Biochemist: The target is Large ribosomal subunit protein bL12 C-terminal domain-containing protein, with this sequence: MEAQYFELICDEPPYSVVLTAMGARRVDVWQALRRLTGLSLWRSKELTRHLPVTIFDDVARETADAAVAVLQAAGAGAERREGPPRLLGAQREPTA

The starting binder is a nanobody, numbered sequentially along its chain: QVQLQESGGGLVQAGGSLRLSCAASGSISSNYIMGWYRQAPGKQRELVAVIFGGVIYDADSVKGRFTISRDNAKNTVYLQMDSLRPEDTAVYYCNAINFGGEGPDYWGQGTQVTVSS

This is the structural model for those sequences.
Amino acid sequence: MEAQYFELICDEPPYSVVLTAMGARRVDVWQALRRLTGLSLWRSKELTRHLPVTIFDDVARETADAAVAVLQAAGAGAERREGPPRLLGAQREPTA
Amino acid sequence: QVQLQESGGGLVQAGGSLRLSCAASGSISSNYIMGWYRQAPGKQRELVAVIFGGVIYDADSVKGRFTISRDNAKNTVYLQMDSLRPEDTAVYYCNAINFGGEGPDYWGQGTQVTVSS
């Protein structure tokens, strides 16, 4: 119950996952995106129309690295980008 | 709630092999990325390998030497570590990261791997 109440708070700055290139295996990349995002294949293909594109934002470093690894294994160019430092105090209050 | 338990760590001579196991206490959804990370003293925890569906990634530092695999029937992920080097010495962590559904990420407590020269 309490764990689902709020996001995991990290000591590090927030990270994002950015898709930078499709590579040669476009269908593999779309399938990877579909599985990572939960979007339909059509929406996953739409994500790739204009690169670079942020796939995830506000994630922990290890989480970002896992997503980048999956995208790279599918043949894409992808990178983790560091976001600005978070201001403490009101970060991600519990919600219903 | 799922718990992850690593085993198979220990002391090994350089050039040797170890197999780490990460057993889950229950079924983990296919939308989880299963992975191995390691943390050497004084360093940040770094990604070693992930498996997600049919997709496998190995970090450059371990490519060709470490192999991640998964046995869904046993709810277990493995890391086969061959041609071990002293720089592979670290605490190895298994995790499961949820991207496409509800539920938390899971981490094991870690297992020590020590490679002597």

Structural biologist: All the structures and binding effects we discuss are computed predictions, not experimental measurements.

Biochemist: The first trial is I33F, in the binder's CDR1. What happens?

Structural biologist: It is predicted to be harmless, with no clear gain, so the parent sequence stays. I33 lies against the target's L36, A66 and V70, while phenylalanine meets R35, L36 and V70. The binder's Y57 gains contacts, including a hydrogen bond to target R35, but its V50 and F52 lose some. These changes may cancel out.

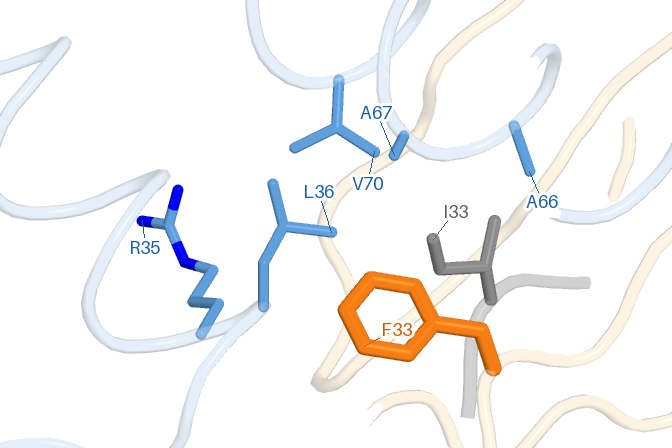
I33F beside target R35, L36, A66 and V70, with the old side chain gray, the new one orange and target residues blue. In every panel, a dashed line is a polar contact in that particular model; the description keeps to bonds found in a majority of the models.

Biochemist: What about Y57D, in CDR2?

Structural biologist: It ranks far lower and is dropped. Y57 rests on the target's A69, and with aspartate there is no reliable model of the complex. A short, charged side chain is probably a poor cover for alanine's methyl group.

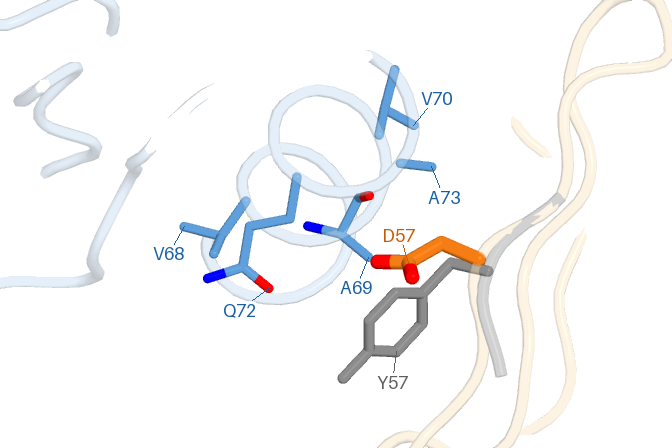
Y57D laid onto the parent's pose, near target A69, V70 and A73.

Biochemist: And F52K, also in CDR2?

Structural biologist: That is predicted to be very harmful. F52 contacts the target's R35, L36 and V70. Lysine keeps only R35, hydrogen bonding to its backbone. The binder's I33 also loses target A66 and V70, although its F99 picks up A66. The new bond apparently cannot make up for the lost nonpolar packing.

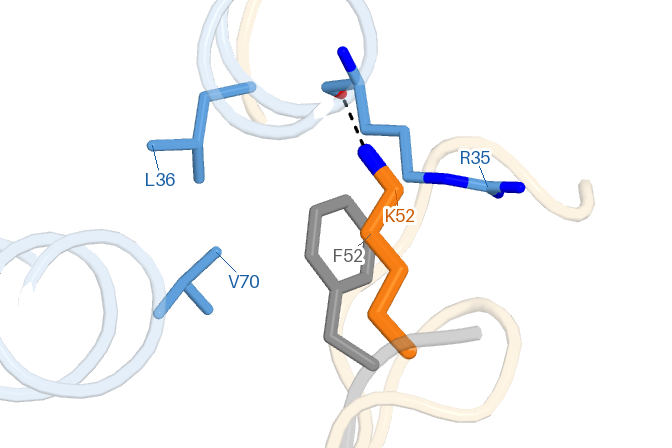
F52K with target R35, L36 and V70.

Biochemist: How does F52H compare with the parent sequence?

Structural biologist: It too ranks far lower, so F52 stays. No dependable binding pose emerges. Histidine is smaller and more polar than phenylalanine, which suggests that the target's L36 and V70 need a hydrophobic partner and that a ring alone is not enough.

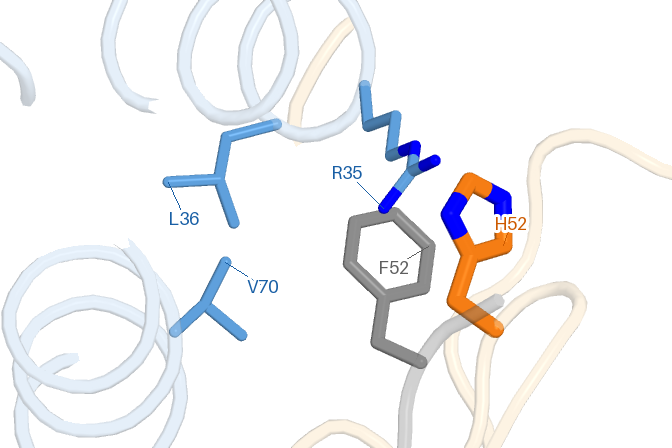
F52H with target R35, L36 and V70.

Biochemist: Back in CDR1, what does I33R do?

Structural biologist: The design ranks much lower and is discarded. Its placement on the target becomes uncertain. Both isoleucine and phenylalanine suit the patch around target L36 and V70, so the likely trouble is burying a charge there.

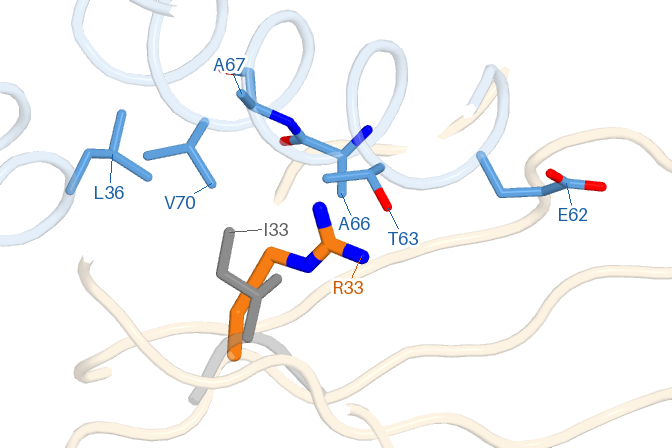
I33R laid onto the parent's pose, near target L36, A66 and V70.

Biochemist: Next is Y57E, with a longer side chain than aspartate.

Structural biologist: The prediction is strongly harmful, and Y57 remains. As with aspartate, the complex cannot be modelled with confidence. Extra length is no remedy, so removing the ring from target A69, adding negative charge, or both may be responsible.

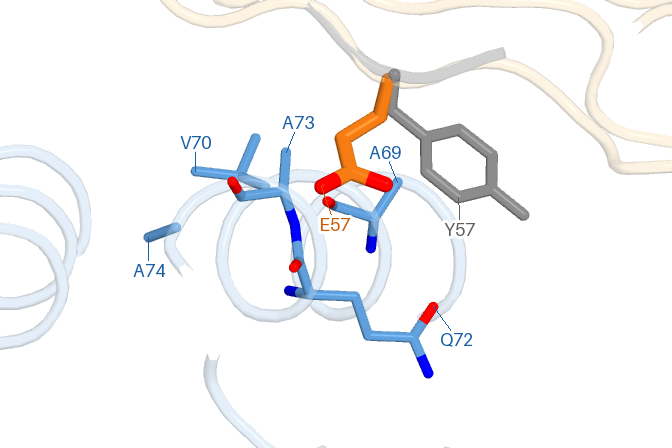
Y57E laid onto the parent's pose, near target A69, V70 and A73.

Biochemist: What about F52M and Y57D in CDR2, together with G100L in CDR3?

Structural biologist: The combination ranks far lower, and none of it is kept. It yields no trustworthy pose. The edits replace the rings that meet target L36, V70 and A69, and enlarge a glycine that grazes target L36 and G38. Y57D is very harmful alone, so we cannot judge the other two.

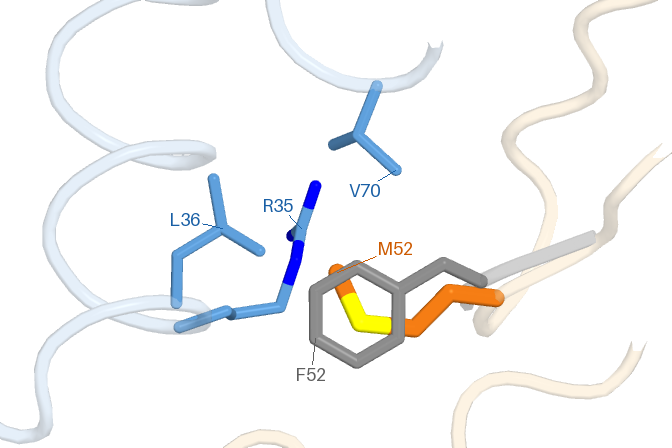
F52M laid onto the parent's pose, near target R35, L36 and V70.

Biochemist: How does I97R fare, in CDR3?

Structural biologist: It is predicted to be severely harmful and is left behind. I97 sits against the target's T63, and the arginine variant has no convincing pose. The acidic target E62 is nearby, but a long, charged side chain may simply not fit here.

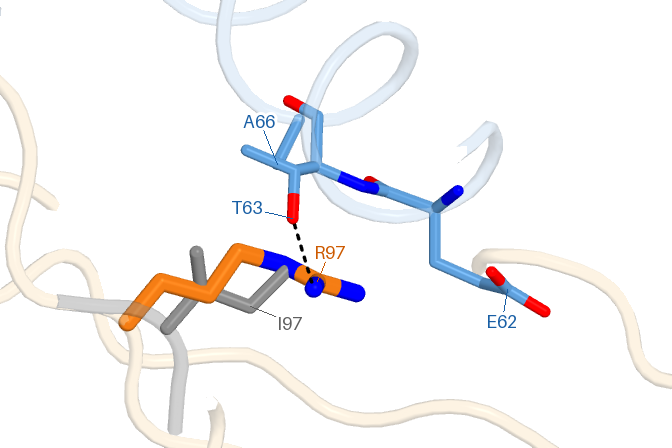
I97R with target E62, T63 and A66.

Biochemist: And V55I, in CDR2?

Structural biologist: This ranks higher and becomes the parent sequence. Valine only brushes the target's V70 and A73, whereas isoleucine settles against V70. The added carbon plausibly closes a gap, extending the hydrophobic contact without introducing a polar group.

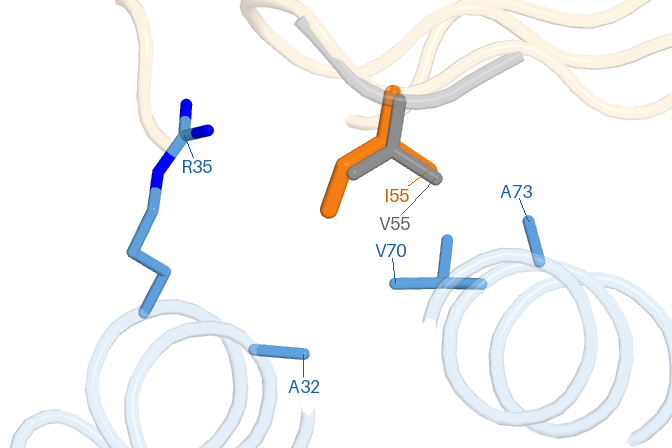
V55I with target R35, V70 and A73.

Biochemist: What does G54S do next door?

Structural biologist: The ranking is essentially unchanged, so the parent sequence keeps glycine. G54 only skims the target's R35, and serine makes no lasting contact. This position seems to contribute little to the interface.

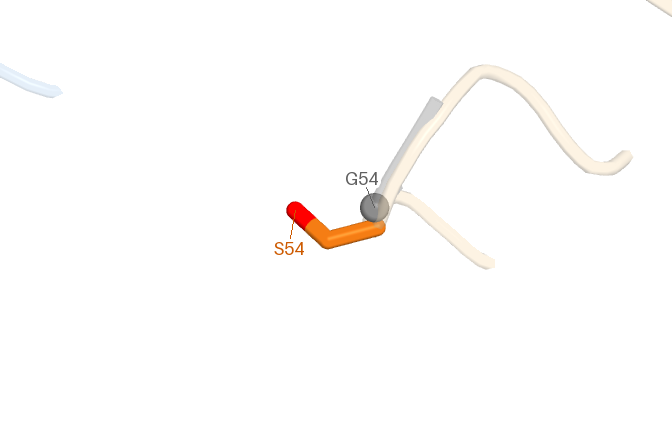
G54S, with no target residue close enough to be drawn.

Biochemist: Then I97H, in CDR3?

Structural biologist: It ranks lower, though the fall is less severe than with arginine, and I97 stays. Histidine touches the target's E62 and A66 as well as T63, so the contacts alone do not explain the loss. Taken together, the two variants suggest that a compact, nonpolar side chain fits best.

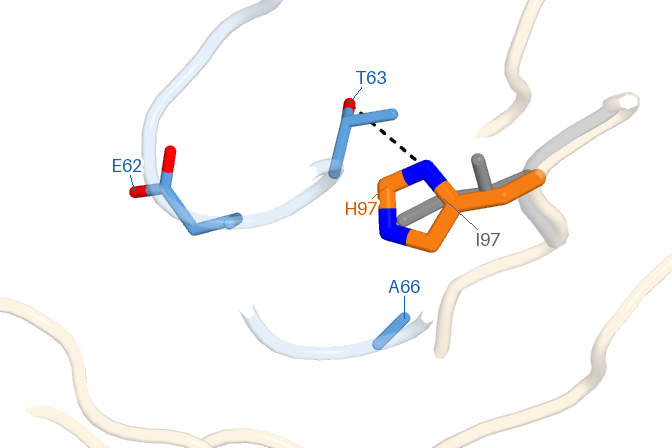
I97H with target E62, T63 and A66.

Biochemist: What comes of S30Q, in CDR1?

Structural biologist: It is predicted to be harmless but no better, and is not carried forward. Serine has only a glancing contact with target R35, while the glutamine's backbone hydrogen bonds to it. The binder's D105 also gains a hydrogen bond to target T63. Extra bonds in a model need not improve a design.

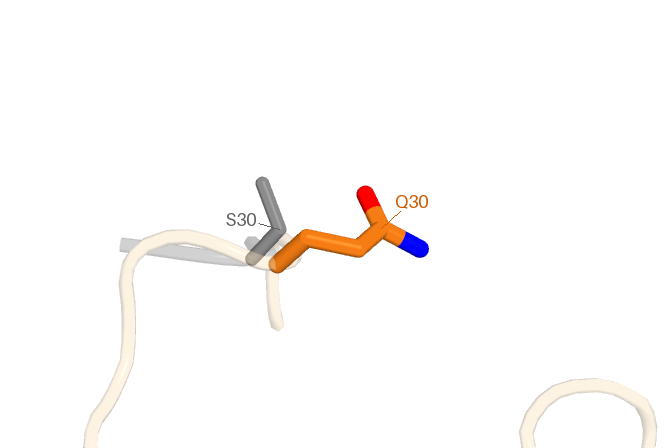
S30Q, with no target residue close enough to be drawn.

Biochemist: And G100A, in CDR3?

Structural biologist: That edit is predicted to be helpful and joins V55I in the parent sequence. Glycine lightly touches the target's R35, L36 and T37. Alanine forms a hydrogen bond with L36, backbone to backbone, perhaps because it restricts the loop to a suitable shape. The bond from binder D105 to target T63 appears again, but it came with no gain in the S30Q trial.

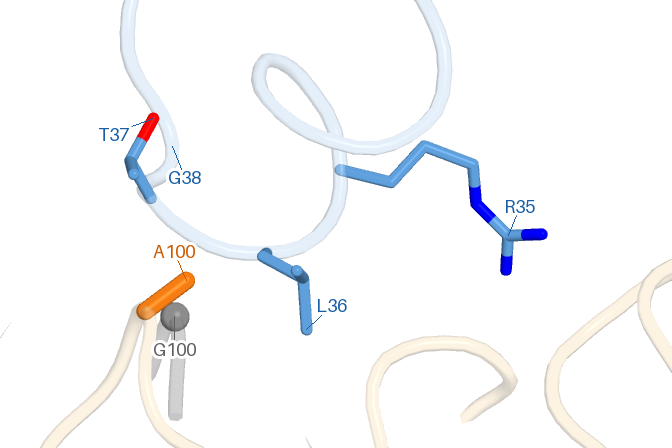
G100A with target R35, L36, T37 and G38.

Biochemist: What about its neighbor, with F99N?

Structural biologist: The variant ranks far lower and is set aside. F99 nestles among the target's L36, F56, T63 and A67, while asparagine makes only faint contact with R35 and L36. A small, polar amide probably leaves that largely hydrophobic pocket unfilled.

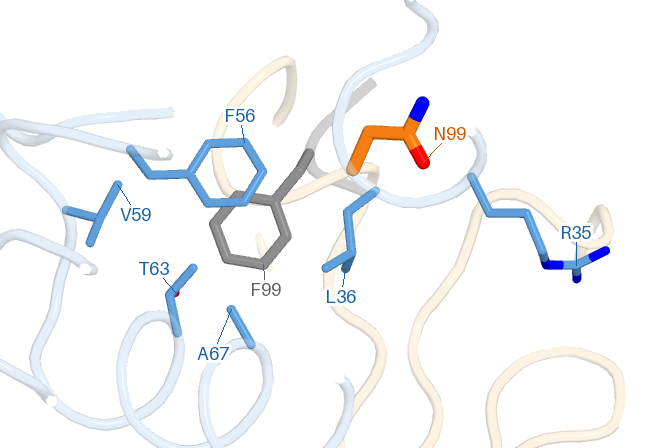
F99N with target L36, F56, T63 and A67.

Biochemist: How do I33Q in CDR1 and G53D and Y57F in CDR2 fare together?

Structural biologist: They are predicted to be very harmful as a set, so the parent sequence stands. D53 forms a salt bridge with target R35, which glycine only grazed. F57 keeps the contact with target A69, and binder F99 gains target A66. But Q33 gives up target L36 and V70 and merely brushes A66. That loss is a plausible cause, consistent with I33R, although no edit is isolated.

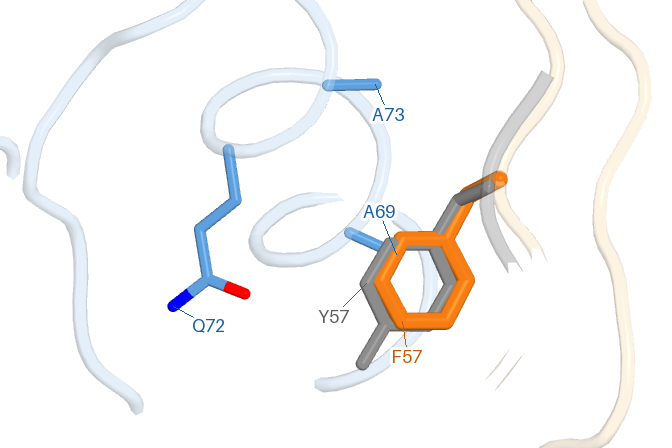
Y57F with target A69, Q72 and A73.

Biochemist: And N98Y, F99L and G103I, all in CDR3?

Structural biologist: Together they rank higher, and all three are kept. L99 holds on to the target's F56 and T63 but lacks phenylalanine's contacts with L36 and A67. Positions 98 and 103 have no persistent target contact before or after. The contacts do not explain the gain, and no single edit can take the credit. A change in the loop's shape or flexibility is one possibility.

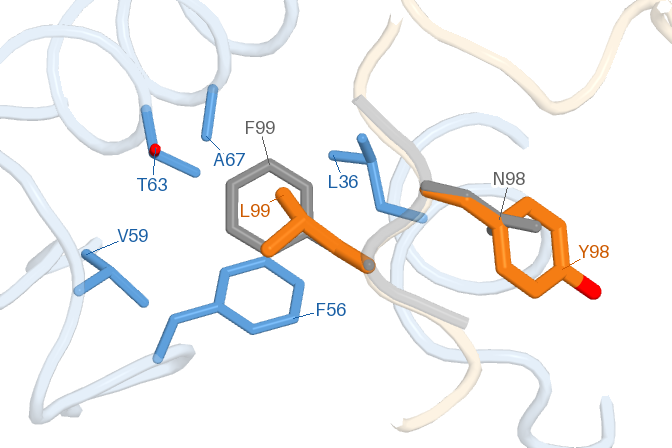
F99L and N98Y with target L36, F56, T63 and A67.

Biochemist: Which design is best overall?

Structural biologist: That one, carrying V55I, N98Y, F99L, G100A and G103I. It ranks far higher than the start, and its interface is predicted with confidence.

The final sequence is: QVQLQESGGGLVQAGGSLRLSCAASGSISSNYIMGWYRQAPGKQRELVAVIFGGIIYDADSVKGRFTISRDNAKNTVYLQMDSLRPEDTAVYYCNAIYLAGEIPDYWGQGTQVTVSS

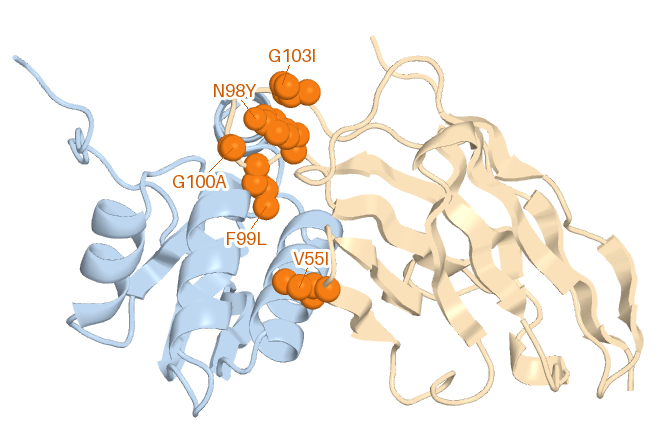
The whole final complex, with the target pale blue, the binder pale orange and the side chains that differ from the start as orange spheres.

Biochemist: So what does this target want from a binder?

Structural biologist: The predictions favor hydrophobic cover for its mostly helical site. The binder's I33, V50, F52 and I55 meet the surface formed by target L36, A66 and V70, and Y57 lays a ring on target A69. Position 33 accepts isoleucine or phenylalanine, while position 55 prefers isoleucine to valine. In CDR3, the favored choices are isoleucine at 97 against target T63, a sizeable nonpolar residue at 99 against target F56 and T63, and alanine at 100, whose backbone bonds to target L36.

The framework contributes too, though no trial tests it. Binder Y37, R45 and W107 engage target E62, with R45 forming a salt bridge, while binder Q44 and L47 meet target R61 and D65.

The predictions argue against charged replacements at binder positions 33, 52, 57 and 97, histidine at 52 or 97, and asparagine at 99. They favor keeping the nonpolar packing over trading it for a new hydrogen bond or salt bridge.